Student: What surface does the binder cover on this target, the Zn-dependent peptidase ImmA (M78 family) from Rhizobiaceae?

The target sequence is: MLDEWGTIKSGMNLLPVDVAAIITRLGILYREEPMPREQSGYFRKQGSFFEIGVNSLESPQRKRFTAAHELGHYVLHRDMLEEGEHFDRLFGAAAKANPAYPFAPLHEIQANRFAADILMPADRVIQDFRQLEDLAGVAARYGVSRRAMRIRLESLGQLVPLD

The starting 83-residue minibinder is: MSNLTAEEFIEKYKKLDEEFSKYEAKDDTSDDFKEKVSIIKNKVIDELHLLMKEAIKQDDPELVKIVKKFFPLLLRIYEVLRR

Here is the predicted structure of the unmutated complex.
């Protein structure tokens, strides 16, 4: 039986990465449902069960990144949750004003890095970028935004031309 | 009696599995076909959500066992949607 990381890695072989399937393989309920504009998703503990939700009104790229981000909280931070707690991922001033949200800015950075690692695996992303030399094409292959892919490639030491 | 029973959830599982199996057997990858499969996916997700809430509410290990049957069904559905 694969451990948790092995399960995640086995699901990373397909592009775009099917995060919903990975989440489901881990026994976490994945849901898409309409949410307020400022909420991108949530990560929730209910008894011994976990749930990840994403805002169904967002683009496929945004939903994929949010799902991977919340999976990051499951992997790295789930021990911080109490029974019945959930964490709505909010934007802008609303995110800063939510005192019930238990994750510090460092935890958000960690979850974002986890999402990038899952969605844009370093080895393959560098290989594809060097072969295609096309930021938009690589971003589309991976199902992420051009901005997310540029940030990833630059973080991996790659020179990314202006379009 | 306000509690949903393990037998009721097993029945729901069997109906959803039977409904999905008709689509699983078909060799089809069209968008219309996948939309119909997605409707079944959403029904399974809704029932699994309810089942999880009942398992917690009733503190019933038999309901937890049925939760475990729903996840493989969802994985089979995702495989069809991936075609």
């Amino acid at each position: 039986m694969l451990d948790e990381w092995g399960t995640i890695k086995s699901g990373m072989n397909l592009l775009p990465v099917d995060v919903a399937a990975i989440i489901t393989r881990l026994g976490i309920l994945y849901r898409e449902e309409p949410m307020p504009r400022e909420q991108s998703g949530y990560f929730r503990k209910q008894g011994s069960f976990f749930e990840i939700g994403v805002n169904s009104l967002e683009s496929p790229q945004r939903k994929r990144f949010t799902a991977a981000h919340e999976l990051g909280h499951y992997v790295l931070h789930r021990d911080m949750l109490e029974e019945g707690e959930h964490f709505d991922r909010l934007f802008g001033a609303a995110a800063k004003a939510n005192p019930a949200y238990p994750f510090a800015p460092l935890h958000e950075i960690q979850a974002n890095r986890f999402a990038a690692d899952i969605l844009m695996p370093a080895d393959r992303v560098i290989q594809d970028f060097r072969q295609l030399e096309d930021l938009a094409g690589v971003a589309a292959r991976y199902g992420v935004s051009r901005r997310a892919m540029r940030i990833r490639l630059e973080s991996l030491g790659q020179l990314v031309p202006l379009d | 009696m306000s509690n949903l029973t393990a037998e009721e959830f097993i029945e729901k599982y069997k109906k959803l599995d039977e409904e999905f199996s008709k689509y699983e057997a078909k060799d089809d990858t069209s968008d219309d076909f996948k939309e119909k499969v997605s409707i079944i996916k959403n029904k399974v997700i809704d029932e699994l959500h309810l089942l999880m809430k009942e398992a917690i509410k009733q503190d019933d290990p038999e309901l937890v066992k049925i939760v475990k049957k729903f996840f493989p069904l969802l994985l089979r559905i995702y495989e069809v949607l991936r075609r």

Tutor: It covers a helix, nearby strands and adjoining loops. All structures and binding effects here are inferred by computation, not observed. From the binder's second helix, I45, L48, H49, M52, A55 and I56 lie over target L29, R31, Q46 and F49. From its third, V67 meets target F49, while F71, L74, L75 and Y78 gather around target T24, and R82 reaches target L14.

Student: What do L48I and I56L do to target engagement?

Tutor: They probably weaken it, so the starting design remains the current lead. Binder I48 still touches target L29, and L56 keeps target Q46, G47 and F49. With the same partners retained, the contacts do not explain the decline.

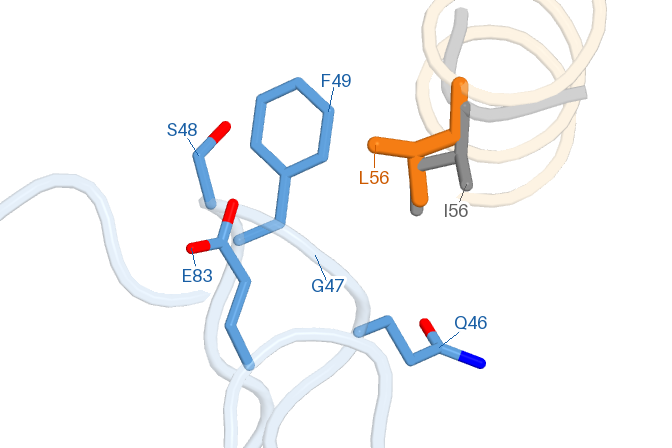
I56L beside target Q46, G47 and F49, with the old side chain gray, the new one orange and target residues blue. In every panel, a dashed line is a polar contact in that particular model; the discussion ignores those that don't recur across predictions.

Student: With H49Y and F71I, is binding increased, decreased or unchanged?

Tutor: Greatly decreased, in the prediction. In the current lead, H49 hydrogen-bonds to target R31, and F71 rests on target T24, G27 and I28. The mutant cannot be placed reliably, so its contacts are unknown.

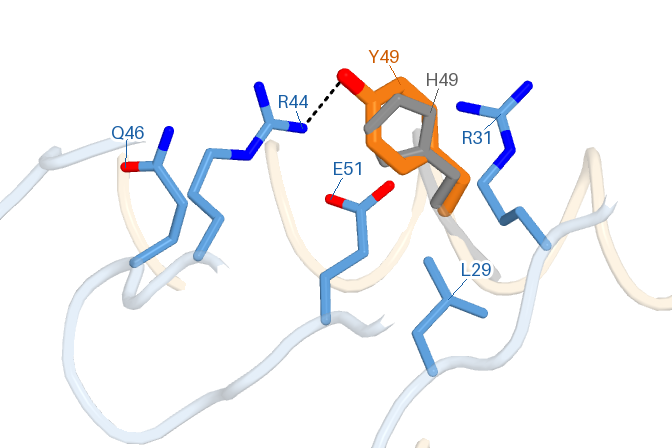
H49Y beside target L29, R31 and E51.

Student: True or false: H49F with I56V would boost affinity.

Tutor: True, predicted affinity rises, and this becomes the current lead. Binder F49 gives up the hydrogen bond but still lies against target L29 and R31, and adds E51. V56 keeps target Q46 and F49 but loses G47, while binder F71 gains target L29. A larger nonpolar ring may cover the strands better, though the two mutations cannot be separated.

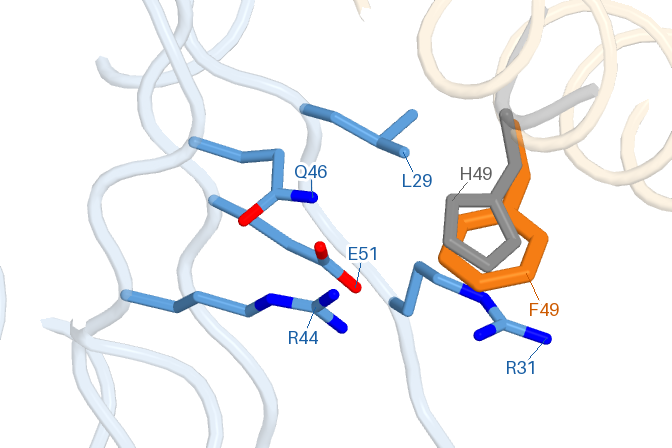
H49F beside target L29, R31 and E51.

Student: Do F71T and Y78T weaken or strengthen the grip?

Tutor: They are expected to weaken it sharply, and no dependable pose emerges. Binder F71 spans target T24 and G27 to L29, while Y78 covers target A20, A21 and T24. Threonines may be too short to replace that coverage.

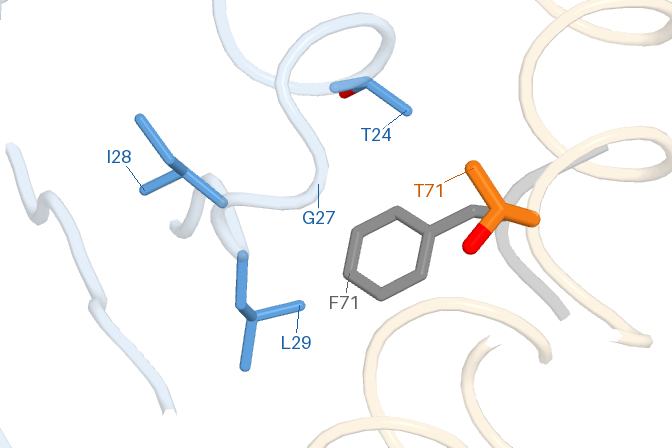
F71T, overlaid on the earlier design's pose, near target T24, G27 and L29.

Student: Rate binder F49Y with A55L: helps, hurts or neutral?

Tutor: Hurts predicted binding, badly. Y49 keeps target L29, R31 and E51, and L55 still touches target F49, but binder V56 and V64 lose that ring. The bulkier leucine may crowd them away, or the tyrosine hydroxyl may be costly to bury.

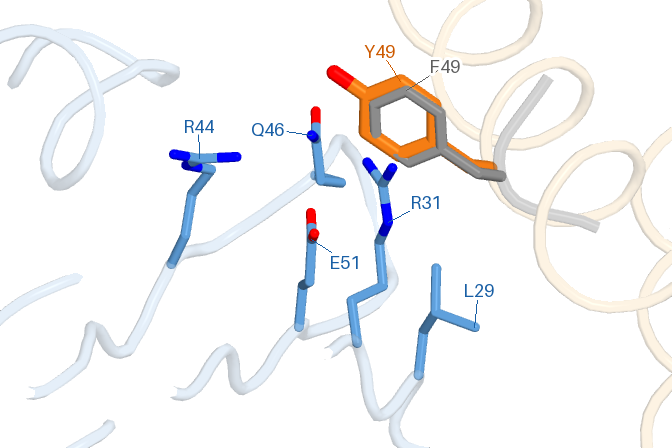
Binder F49Y beside target L29, R31 and E51.

Student: Are I45L and F71Y likely to make the binder stickier?

Tutor: No, it is predicted to be much less sticky. In the current lead, I45 only grazes target L29, Y30 and R31, whereas F71 lies over the target's G27 loop. Without a trustworthy pose for the mutant, the cause stays open.

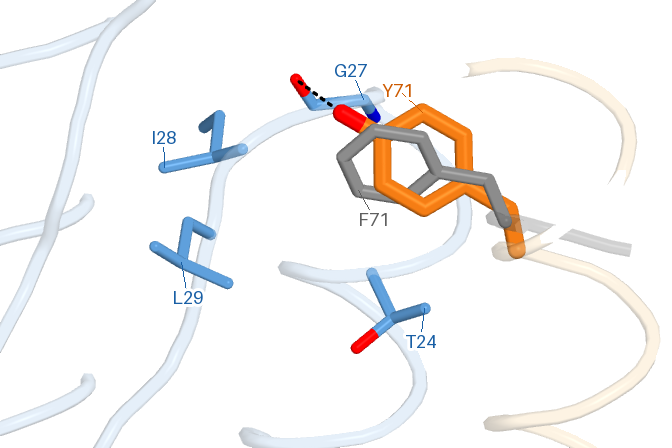
F71Y beside target T24, G27, I28 and L29.

Student: What follows for engagement from A55I and F71M?

Tutor: Much weaker engagement is predicted, with no settled placement. Isoleucine may be too bulky where A55 meets target F49, or flexible methionine may fit poorly where F71 meets target T24 and G27.

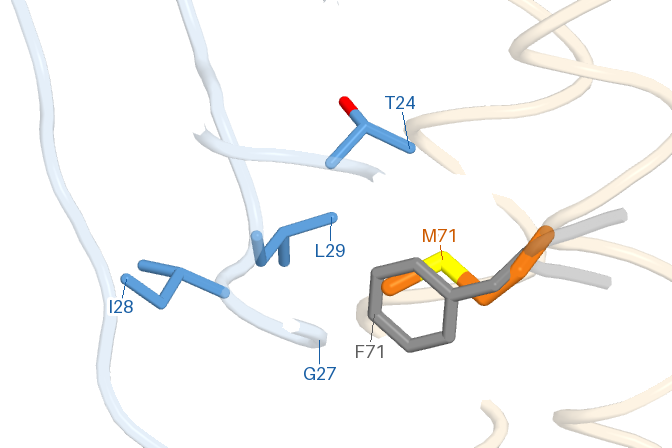
F71M beside target T24, G27, I28 and L29.

Student: How would you classify binding with V56H and L75W?

Tutor: About unchanged, as computed, so neither mutation is kept. H56 retains target Q46 and trades target F49 for G47. W75 keeps target T24 and R25 and adds a hydrogen bond to the T24 backbone. Meanwhile, binder A55 loses target F49, and R82 loses its salt bridge to target D18. Gains and losses may cancel.

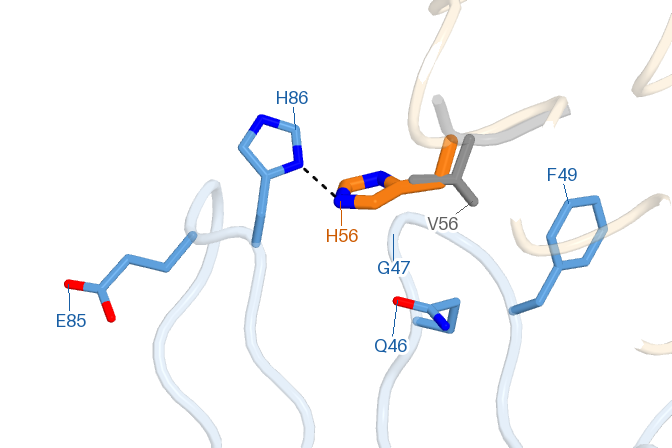
V56H beside target Q46, G47 and F49.

Student: True or false: F71Y with Y78F would raise affinity.

Tutor: False; predicted affinity falls steeply. F78 keeps target A20, A21 and T24. Y71 hydrogen-bonds to the backbone of target G27 but loses I28 and L29. The new bond may not repay the cost of burying a hydroxyl, and removing the one at binder position 78 could also matter.

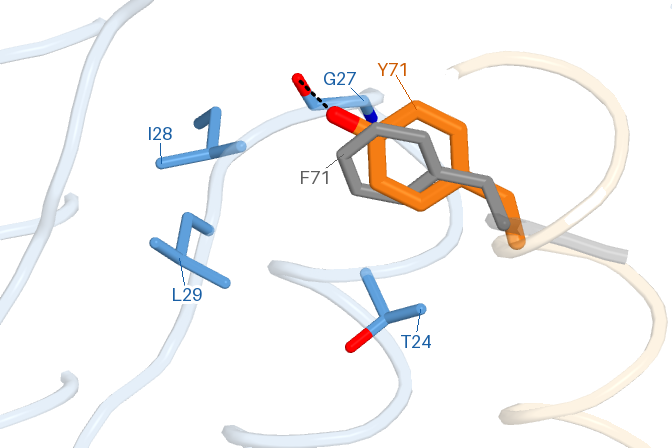
F71Y beside target T24, G27, I28 and L29.

Student: Do M52D and R82E tighten or loosen the grip?

Tutor: They loosen the modelled grip severely, leaving the pose uncertain. Aspartate puts a charge where M52 covers the nonpolar target L29 and F49. Glutamate reverses the charge that pairs with target D18. Either could plausibly be damaging.

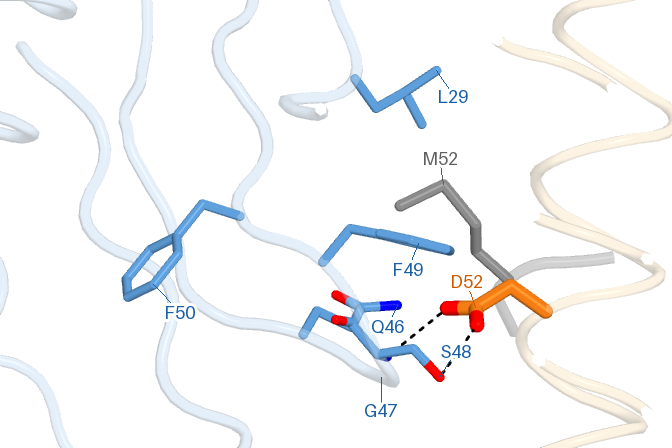
M52D beside target L29, Q46 and F49.

Student: Does I45T with F71L help, hurt or make no difference?

Tutor: It helps greatly in the prediction, and both mutations join H49F and I56V in the current lead. T45 rests against target R31, which isoleucine only brushes. L71 keeps target T24 and G27 while releasing I28 and L29. Binder F49 gains target Y30, and R82 now packs against target D18, although V56 loses target Q46 and L74 loses target T24. Smaller side chains may let the helices seat better, but neither mutation alone can be credited.

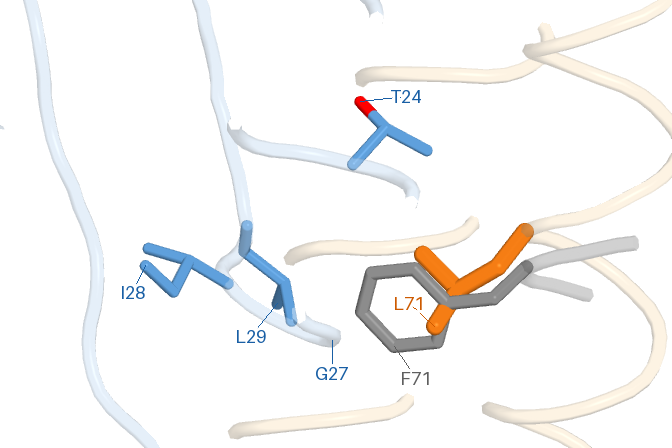
F71L beside target T24, G27, I28 and L29.

Student: Would T45S and R82N make it stickier?

Tutor: No, far less sticky by prediction, with no reliable pose. Serine removes a methyl group beside target R31. Asparagine lacks the reach and charge with which R82 touches target L14 and pairs with D18, which may contribute.

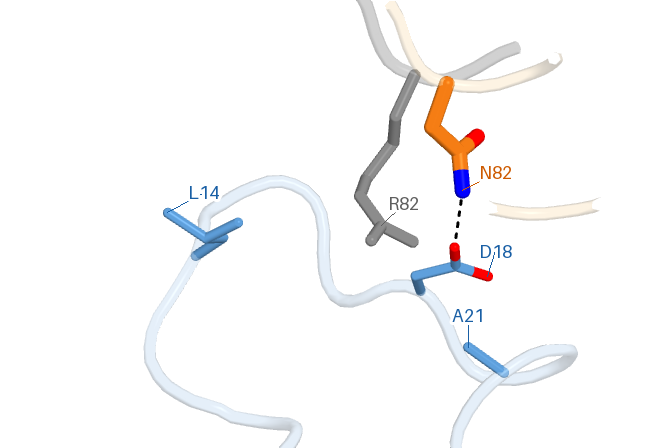
R82N beside target L14, D18 and A21.

Student: What do you predict for engagement with Y78R and R82H?

Tutor: Probably much weaker engagement. R78 forms a salt bridge with target D18 and keeps A20 and A21, but loses T24. H82 hydrogen-bonds to target D18, giving up its own salt bridge and target L14. Relocating the charge apparently cannot make up for the lost packing.

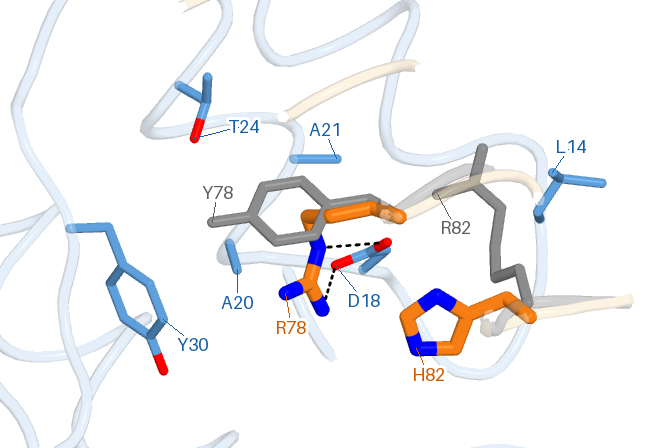
Y78R and R82H beside target L14, D18, A20, A21 and T24.

Student: Is binding increased, decreased or unchanged by binder F49Y and M52Q?

Tutor: Computed binding is strongly decreased. Y49 loses target Y30, while Q52 keeps target L29 and F49 but loses Q46 and E51. Binder T45 leaves target R31, and L71 leaves target T24, which L74 picks up. Extra polarity over the strands may shift the whole fit.

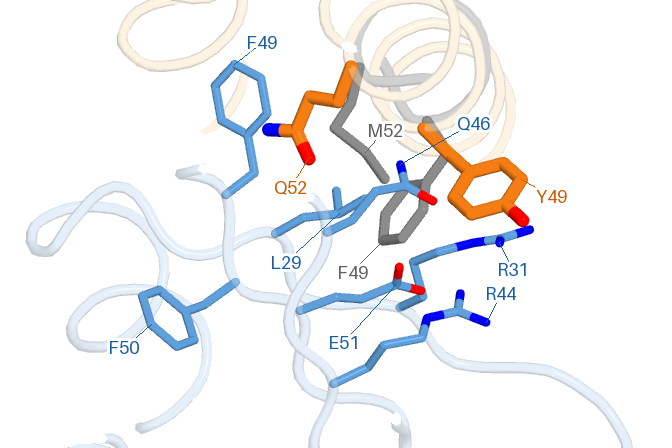
Binder F49Y and M52Q beside target L29, R31, Q46, F49 and E51.

Student: True or false: V64T with R82W would improve affinity.

Tutor: False; expected affinity drops a long way, and the placement is doubtful. Threonine brings a hydroxyl to where V64 touches target F49, and tryptophan cannot form arginine's salt bridge with target D18. Either might be responsible.

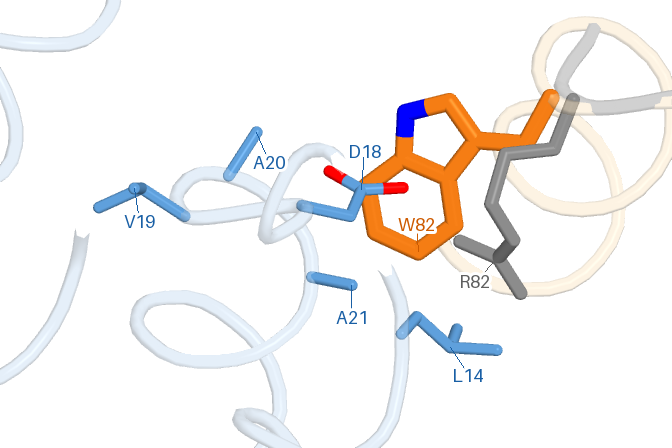
R82W, overlaid on the earlier design's pose, near target L14, D18 and A21.

Student: Do binder F49M and R82K strengthen or weaken the hold?

Tutor: They weaken the predicted hold greatly, and no convincing pose results. Methionine lacks the flat ring that spans target L29, Y30, R31 and E51. Lysine keeps the positive charge but lacks arginine's broad tip for pairing with target D18. Shape may matter as much as chemical class.

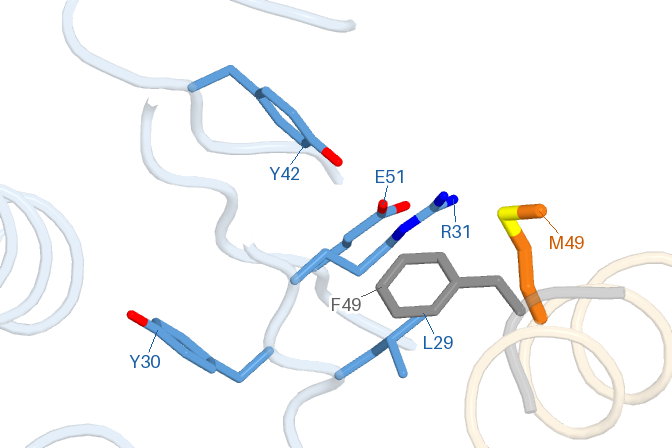
Binder F49M beside target L29, Y30, R31 and E51.

Student: How do you rate M52Y with L75E?

Tutor: It hurts modelled binding heavily, and the mutant's position is unresolved. A rigid tyrosine may not fit where M52 nestles among target L29, Q46, F49 and E51. Glutamate could in principle pair with target R25, but it replaces a leucine lying against target A21, T24 and R25.

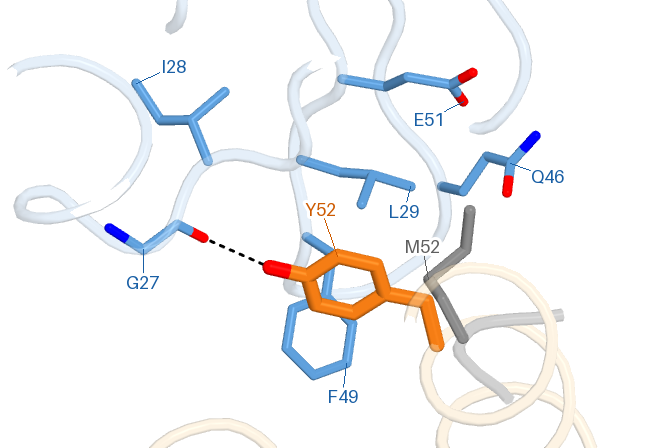
M52Y beside target L29, Q46, F49 and E51.

Student: Is the binder likely to be stickier with V67A and L75Q?

Tutor: No, it is expected to be far less sticky, with no secure pose to inspect. Alanine shortens a side chain that touches target F49, and glutamine puts a polar group where L75 meets the target helix. Both may erode nonpolar packing.

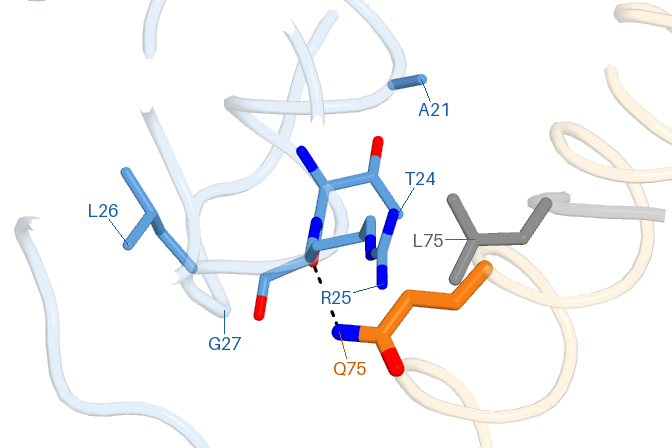
L75Q beside target A21, T24 and R25.

Student: Which design comes out best overall?

Tutor: The one carrying I45T, H49F, I56V and F71L. It is predicted to bind far better than the start, and its interface is modelled with confidence.

Its sequence is: MSNLTAEEFIEKYKKLDEEFSKYEAKDDTSDDFKEKVSIIKNKVTDELFLLMKEAVKQDDPELVKIVKKFLPLLLRIYEVLRR

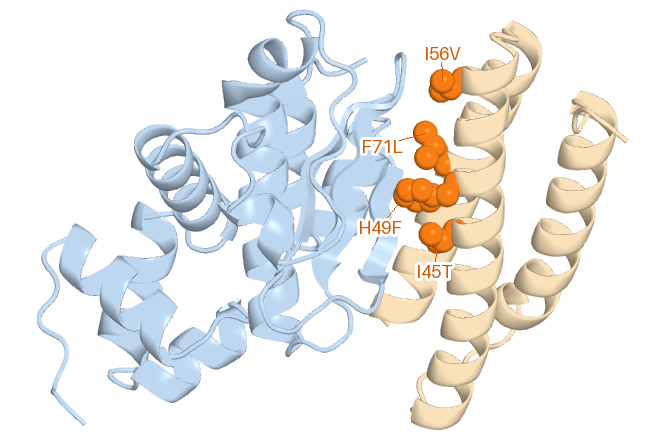
The final complex, with the target pale blue, the binder pale orange and side chains that differ from the start as orange spheres.

Student: So what does this target want from a binder?

Tutor: The predictions favor closely fitted, mostly nonpolar side chains, though paired mutations make each preference tentative. Over the target's strands, they favor phenylalanine at binder position 49, methionine at 52, leucine at 48 against target L29, and threonine at 45 beside target R31. The small binder residues A55, V56, V64 and V67 surround target F49.

Along the target's helix, they favor leucines at binder positions 71 and 75 and tyrosine at 78, with arginine at 82 reaching target L14 and D18. Tryptophan at 75 with histidine at 56 appears tolerated, even without the D18 salt bridge.

They argue against tyrosine at binder position 49 or 71, extra bulk at 55, polar or charged replacements at 52 and 75, and replacing R82. They also caution against trading snug packing for a new hydrogen bond or salt bridge.